The target is a GNAT family acetyltransferase from Actinomycetes.

Target sequence: MLTLTRTDGYELCTDPDRIDVDRVHRWLSTEAYWARDRPYEVTARAIANSMVFGVYRPGDGIQVAFARVVTDRATVAWLSDVFVDPAERGRGLGGWLAATARDAVTELGVYRMLLATDDAHGVYAQVGFTSLAKPQNLMELMRPQPWVTPVTDKEPNRLRPLR

Starting binder sequence: NREVSVTITLEQFQEIIAVIREARAAGLDHEEIRGRLMELAERSDGPEARQAALEYIDLFDEAYAARQ

Computed backbone of the complex, before any changes:
């Protein structure tokens, strides 16, 4: 477990037991455009199966930022769910999370680290991320999120009774 | 065994990461990098910084063992 201290008293810690799962869930499900309406159970499971990074405020120790990395610790990593409490923005906490996640993945010897962002390309470029050299080489299989009901008419695909 | 845990300043962590990054770029193996980290630990200012650097080497070894 690694704890980094900044001279202004903020701490970054990799201990999953220190993560405020309720706080992270509220942030992601209500304020993160990519994770809106994500259920608590999904967030808790993602945390349990990822490398996790928390930032903690000086004085009261309240968690004010989060990031996670999905990885096999061998070949690939995906930086996900980077979030900074809006009241704490402008202090370099997001860049610190991204740089620490990069360094942790690099120390494992993992060669490739990926992320997706709509609007933060400059932040991640400062820590060494670039556009894909061959974007056509990435493909996805997308399913509807099982917890989201479309707001338009539902096509009723009725469950047939089982015998 | 206890899981390795270390608390370290951001500045000292950045020094350690720079050593590791340069050593990997030069093709050094785990033991060679570990030797570089020991030299850095011996140059630490004061007993707290030295202890943190030594604990980081334990964390570095734990991470390597987990990859084997």
């Amino acid at each position: 477990m690694l704890t980094l201290t900044r001279t202004d008293g903020y701490e970054l810690c990799t201990d999953p037991d220190r993560i405020d799962v309720d706080r992270v869930h509220r942030w992601l499900s209500t304020e993160a455009y990519w994770a809106r309406d994500r259920p608590y159970e999904v967030t808790a499971r993602a945390i349990a199966n990822s490398m996790v990074f928390g930032v903690y405020r000086p004085g009261d120790g309240i968690q004010v930022a989060f990031a996670r990395v999905v990885t096999d610790r061998a070949t690939v990593a995906w930086l996900s769910d980077v979030f900074v409490d809006p009241a704490e923005r402008g202090r370099g906490l997001g860049g610190w999370l991204a740089a620490t996640a990069r360094d942790a993945v690099t120390e494992l010897g993992v060669y490739r680290m990926l992320l997706a962002t709509d609007d933060a390309h400059g932040v991640y470029a400062q820590v060494g991320f670039t556009s894909l050299a061959k974007p056509q080489n990435l493909m996805e299989l997308m399913r509807p999120q099982p917890w989201v009901t479309p707001v338009t008419d539902k096509e009723p695909n009725r469950l047939r009774p089982l015998r | 065994n206890r899981e390795v845990s270390v608390t370290i300043t951001l500045e000292q962590f950045q020094e350690i990461i720079a050593v590791i990054r340069e050593a990997r770029a030069a093709g050094l193996d785990h033991e060679e990098i570990r030797g570089r980290l020991m030299e850095l630990a011996e140059r630490s200012d004061g007993p707290e910084a030295r202890q943190a650097a030594l604990e980081y080497i334990d964390l570095f070894d734990e991470a390597y063992a987990a990859r084997q």

All structures and binding effects described here are computed predictions rather than laboratory measurements.

Would the I8L+I17A variant outcompete the starting design for the target? No, it is predicted to lose. Binder position 8, in the strand, keeps its backbone hydrogen bonds to target T3 and T5, and leucine adds packing against target L2. In the first helix, alanine still touches target D103, as isoleucine did. These contacts do not explain the loss.

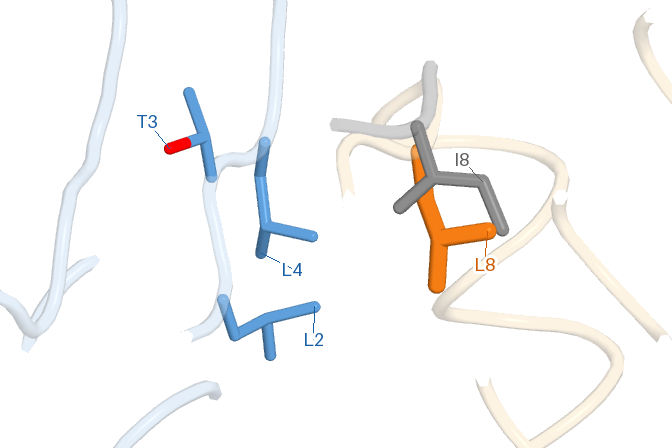
I8L beside target L2, T3 and L4, with the old side chain gray, the new one orange and target residues blue. The close-ups each come from a single predicted structure, whose polar contacts are dashed; a bond that most other predictions lack is treated as absent in the text.

Judge the L59N+F60M variant: does predicted binding drop? Yes, it drops. Both replacements lie in the binder's third helix. L59 grazes target M1 and L2, whereas asparagine grazes only M1. F60 rests against target E107, which methionine hardly reaches. Thinner nonpolar contact may be the cause, though neither replacement is isolated.

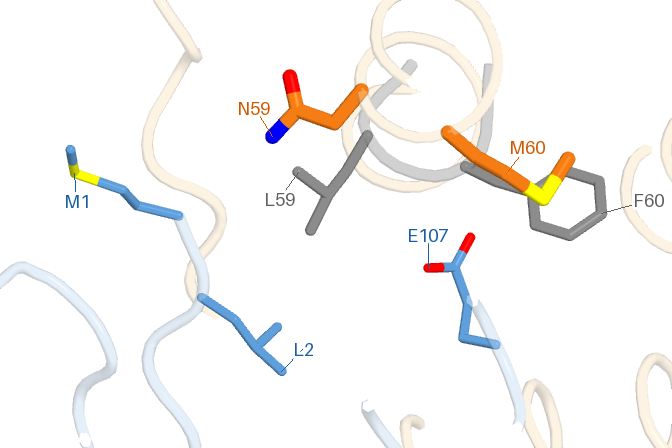
L59N+F60M with target M1, L2 and E107.

True or false: would F13L outperform the starting design? False, it is predicted to fall far short. In the binder's first helix, F13 lies against target L2, L4 and D103, spanning the target's strand and helix. With leucine, no reliable bound arrangement emerges, suggesting that a smaller aliphatic group cannot stand in for the flat ring.

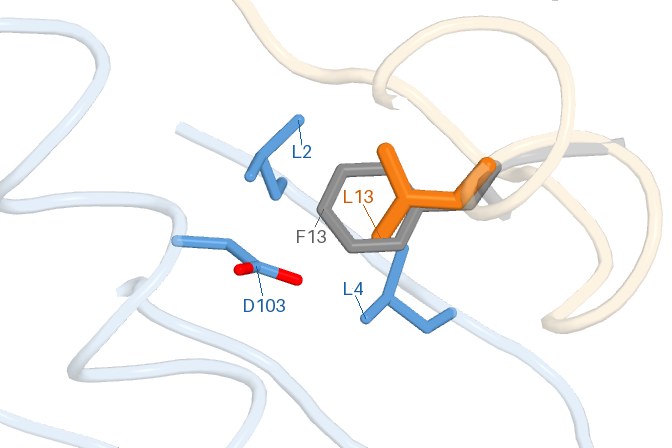
F13L with target L2, L4 and D103.

How would T7Y+R24K change the interaction? It is expected to weaken it greatly. The binder's strand residue T7 sits against target T3, while R24, in its first helix, hydrogen-bonds to the backbone of target E107. The variant's placement is uncertain, and either the bulky ring or the shorter basic side chain could be responsible.

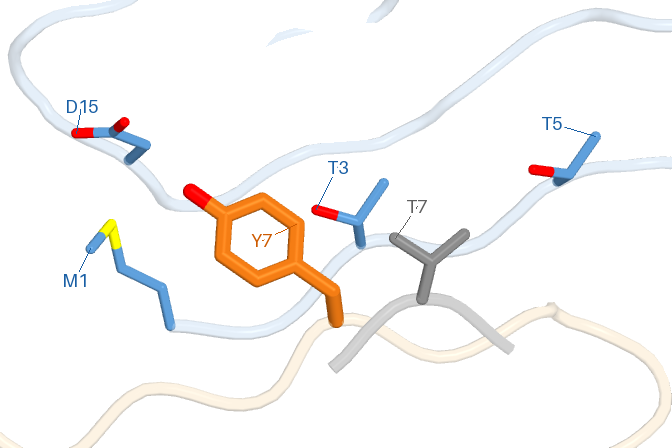
T7Y near target M1, T3, T5 and D15.

Is the binder worse after F13I? Yes, it is predicted to bind far worse. Like leucine, isoleucine leaves no dependable model of the complex. Hydrophobicity alone seems insufficient against target L2, L4 and D103.

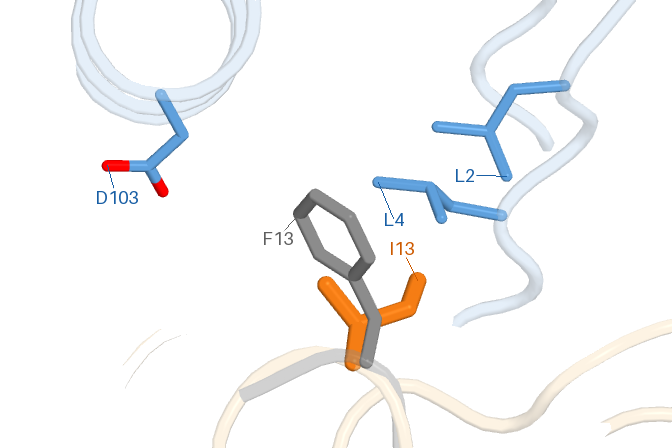
F13I laid onto the earlier design's pose, with target L2, L4 and D103.

Would the S5N variant outcompete the starting design? Plausibly not, as they look evenly matched in the prediction. The binder's strand residue S5 only brushes target M1. The longer asparagine touches it more fully, to no evident benefit.

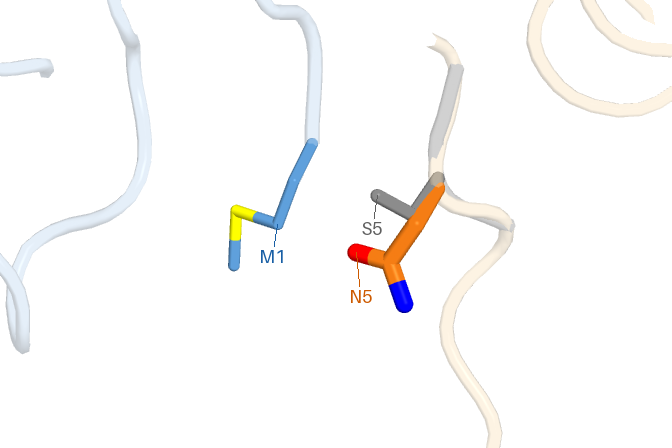
S5N beside target M1.

Judge the T7L variant: does predicted binding drop? Yes, steeply. Threonine in the binder's strand contacts target T3, but the leucine variant cannot be placed with confidence. A wholly nonpolar side chain may be poorly suited to lying beside this polar threonine.

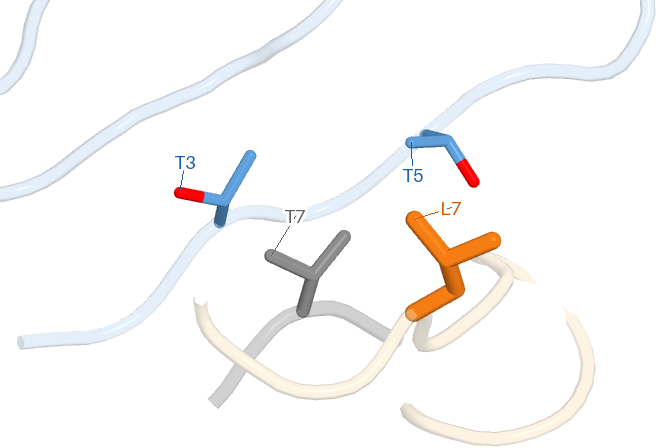
T7L laid onto the earlier design's pose, with target T3 and T5.

True or false: would E3D+S5D outperform the starting design? False, the two are predicted to tie. Binder position 3, in a loop, makes no lasting target contact with either acid. Aspartate at binder position 5 rests on target M1 much as asparagine does, so this site appears to tolerate various small polar groups.

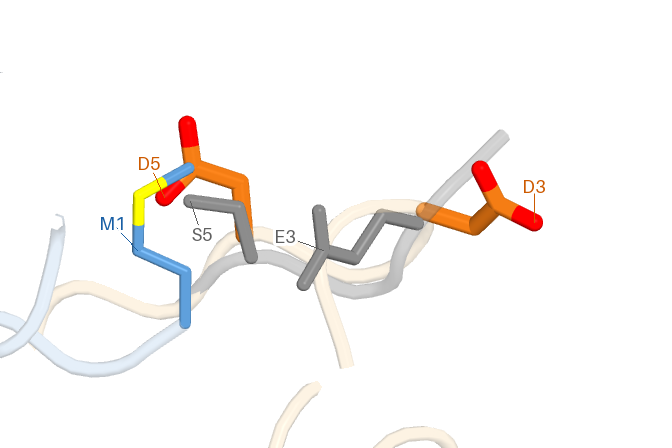
E3D+S5D with target M1.

How would V6A change the interaction? It is predicted to weaken it severely. The binder's V6 makes backbone hydrogen bonds to target M1 and T3, and its side chain meets target L2. Alanine could form the same bonds, yet no convincing complex results. Valine's nonpolar bulk and preference for strands probably support the pairing.

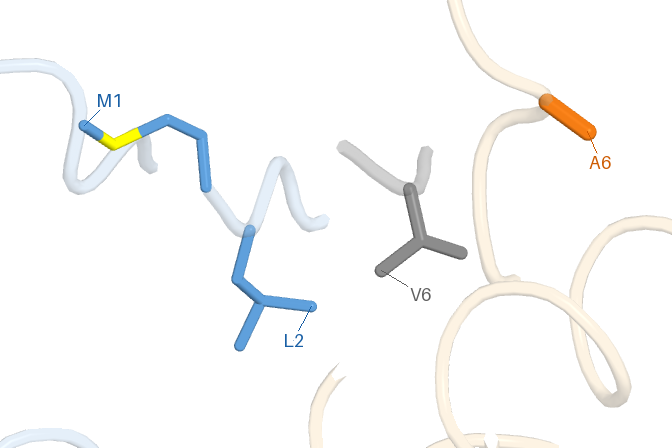
V6A laid onto the earlier design's pose, with target M1 and L2.

Is the binder worse after T7K? No, it is predicted to bind about the same. Lysine keeps threonine's contact with target T3, reaches target T5 and forms a salt bridge with target E11. Its charged tip may suit this polar surface better than leucine does, but exposed salt bridges often add little. The starting design remains the best design so far.

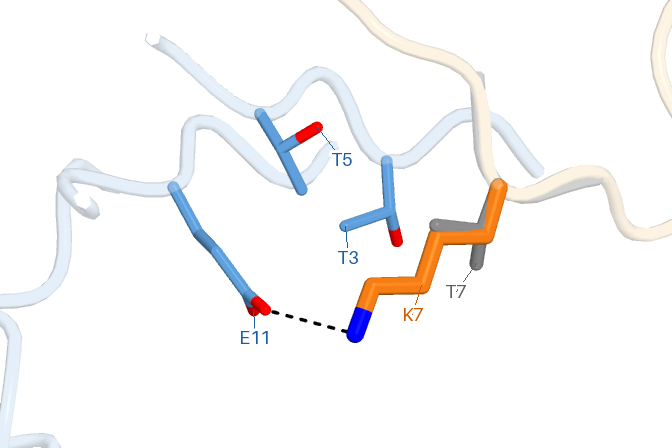
T7K with target T3, T5 and E11.

Would the F60N variant outcompete the starting design? No, it is predicted to lose heavily. The ring that lies against target E107 becomes a small polar amide, and the binder's position becomes uncertain. The ring may matter both for covering the target and for supporting the binder's own helices.

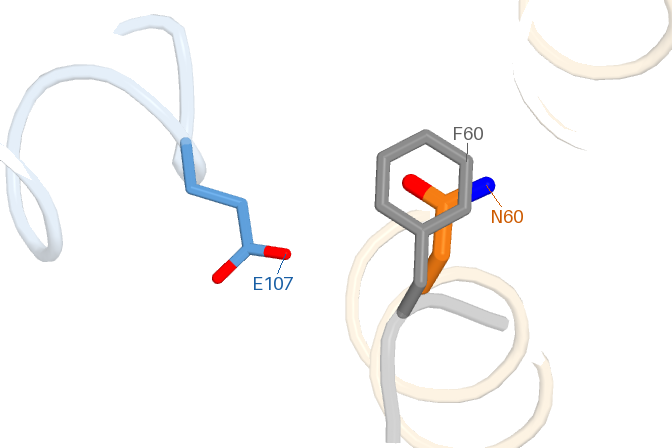
F60N laid onto the earlier design's pose, with target E107.

Judge the V6T+R67K variant: does predicted binding drop? Yes, sharply, and no trustworthy bound arrangement remains. Threonine keeps valine's branched shape but brings a hydroxyl toward the nonpolar target L2. Lysine shortens the third-helix arginine that leans on target L108. The result fits a need for valine at binder position 6, but this step cannot separate the two replacements.

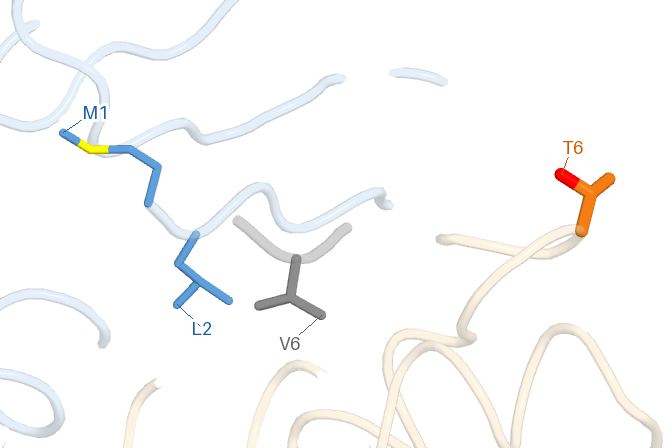
V6T laid onto the earlier design's pose, with target M1 and L2.

True or false: would E11H+L59Q outperform the starting design? False, it is predicted to underperform. The binder's E11, in the first helix, only skims target T7, and its L59 skims target M1 and L2. The variant's contacts are too uncertain to explain the loss, although this is again a setback involving a polar residue at binder position 59.

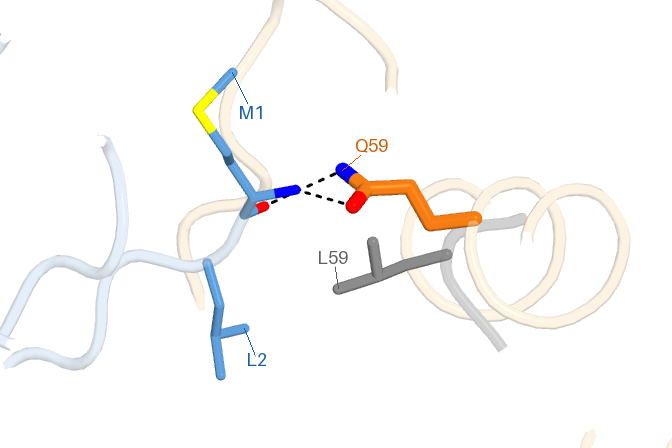
L59Q with target M1 and L2.

How would F13Y change the interaction? It is predicted to strengthen it greatly. Tyrosine preserves the ring's packing on target L2 and L4 and adds a hydrogen bond to target D103. A ring with a polar tip plausibly suits this boundary between leucines and an acid. Nearby, binder R24 trades its bond to the backbone of target E107 for a salt bridge with that residue, and binder F60 loses its packing there. F13Y is carried forward as the best design so far.

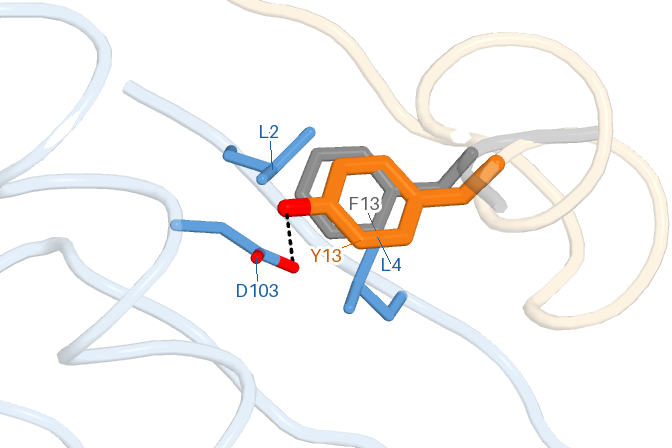
F13Y with target L2, L4 and D103.

Is the binder worse after L10A+I17S than the best design so far? Yes, it is predicted to bind worse. At the start of the binder's first helix, alanine keeps leucine's backbone bond to target T5 and contact with target W96, but loses target R6. Serine touches target D103, which I17 now only grazes. Binder Y13 loses its hydrogen bond, and binder R24 swaps its salt bridge for bonds to the backbone of target T106 and E107. Reduced nonpolar packing may contribute, though neither replacement is tested alone.

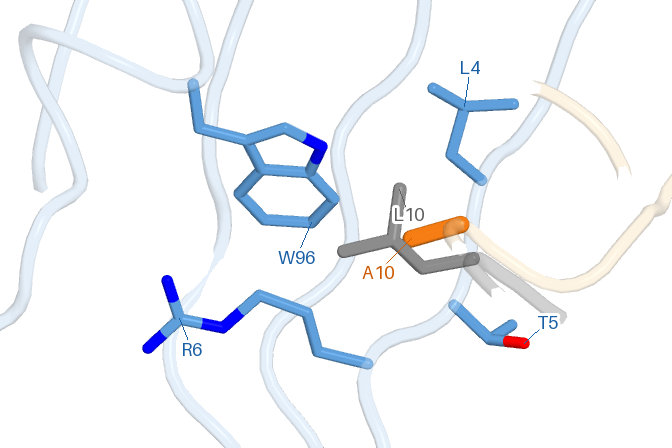
L10A with target L4, T5, R6 and W96.

Would the Y13W+R67K variant outcompete the best design so far? No, it is predicted to lose by a wide margin. Tryptophan contacts target L2, L4, T100 and D103 but lacks tyrosine's hydrogen bond. Lysine bonds to the backbone of target L108 while losing arginine's contact with target G109. Binder I17 and F60 gain contact with target E107, and binder R24 loses its salt bridge. The larger ring may fit poorly, but R67K appears in an earlier heavy loss too and could be responsible.

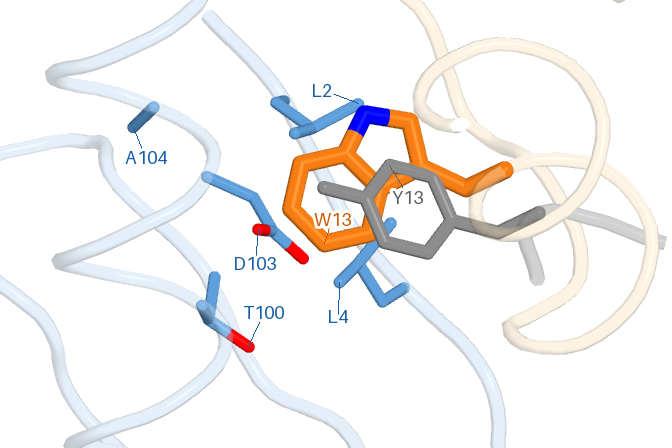
Y13W with target L2, L4, T100, D103 and A104.

Judge the E3K+I17A variant: does predicted binding drop relative to the best design so far? No, it climbs. Lysine in the binder's loop gives up glutamate's faint contact with target M1. Alanine rests on target D103, and binder I20 and R21 now reach target E107 and T106, perhaps because the helix settles closer. Binder Y13 loses its hydrogen bond and binder R24 returns from its salt bridge to the backbone of target E107, so neither lost interaction seems essential. Because I17A also appears in a losing pair, it cannot take the credit alone. Both replacements are carried forward.

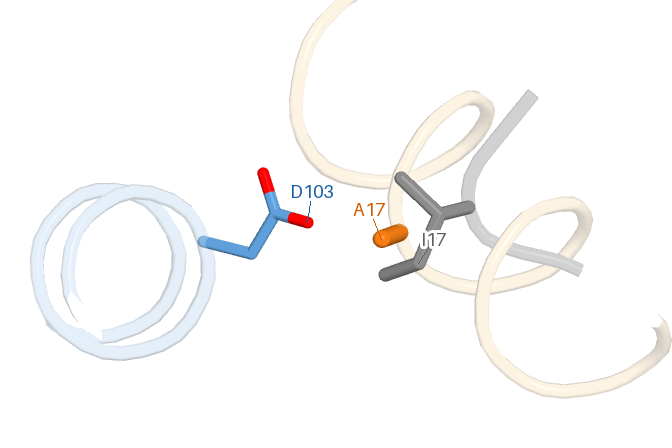
I17A beside target D103.

The best design overall is E3K+F13Y+I17A, predicted to bind far better than the starting design, with a confidently modelled interface.

Final binder sequence: NRKVSVTITLEQYQEIAAVIREARAAGLDHEEIRGRLMELAERSDGPEARQAALEYIDLFDEAYAARQ

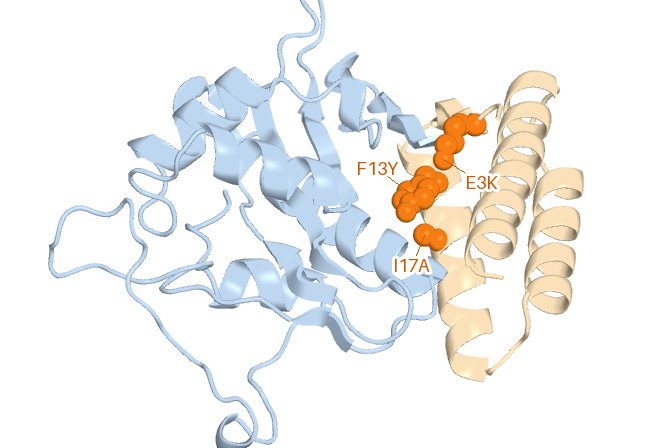
The whole final complex, with the target pale blue, the binder pale orange and side chains that differ from the start as orange spheres.

The predictions favor a binder that pairs its backbone with target M1, T3 and T5 through positions 4, 6, 8 and 10. They prefer valine to alanine at binder position 6, accept threonine or lysine but not leucine at 7, and tolerate small polar residues at 5. The clearest preference is at binder position 13, against target L2, L4 and D103: tyrosine leads, phenylalanine follows, and aliphatic side chains are best avoided, as perhaps is tryptophan.

Along the target's helix, the favored binder places L10 against target W96, a small A17 against target D103, and I20, R21, R24, Y56 and F60 around target T106 and E107. The predictions support keeping an aromatic ring at binder position 60 and, more tentatively, leucine at 59 and arginines at 24 and 67. Added contacts alone are no assurance of better predicted binding.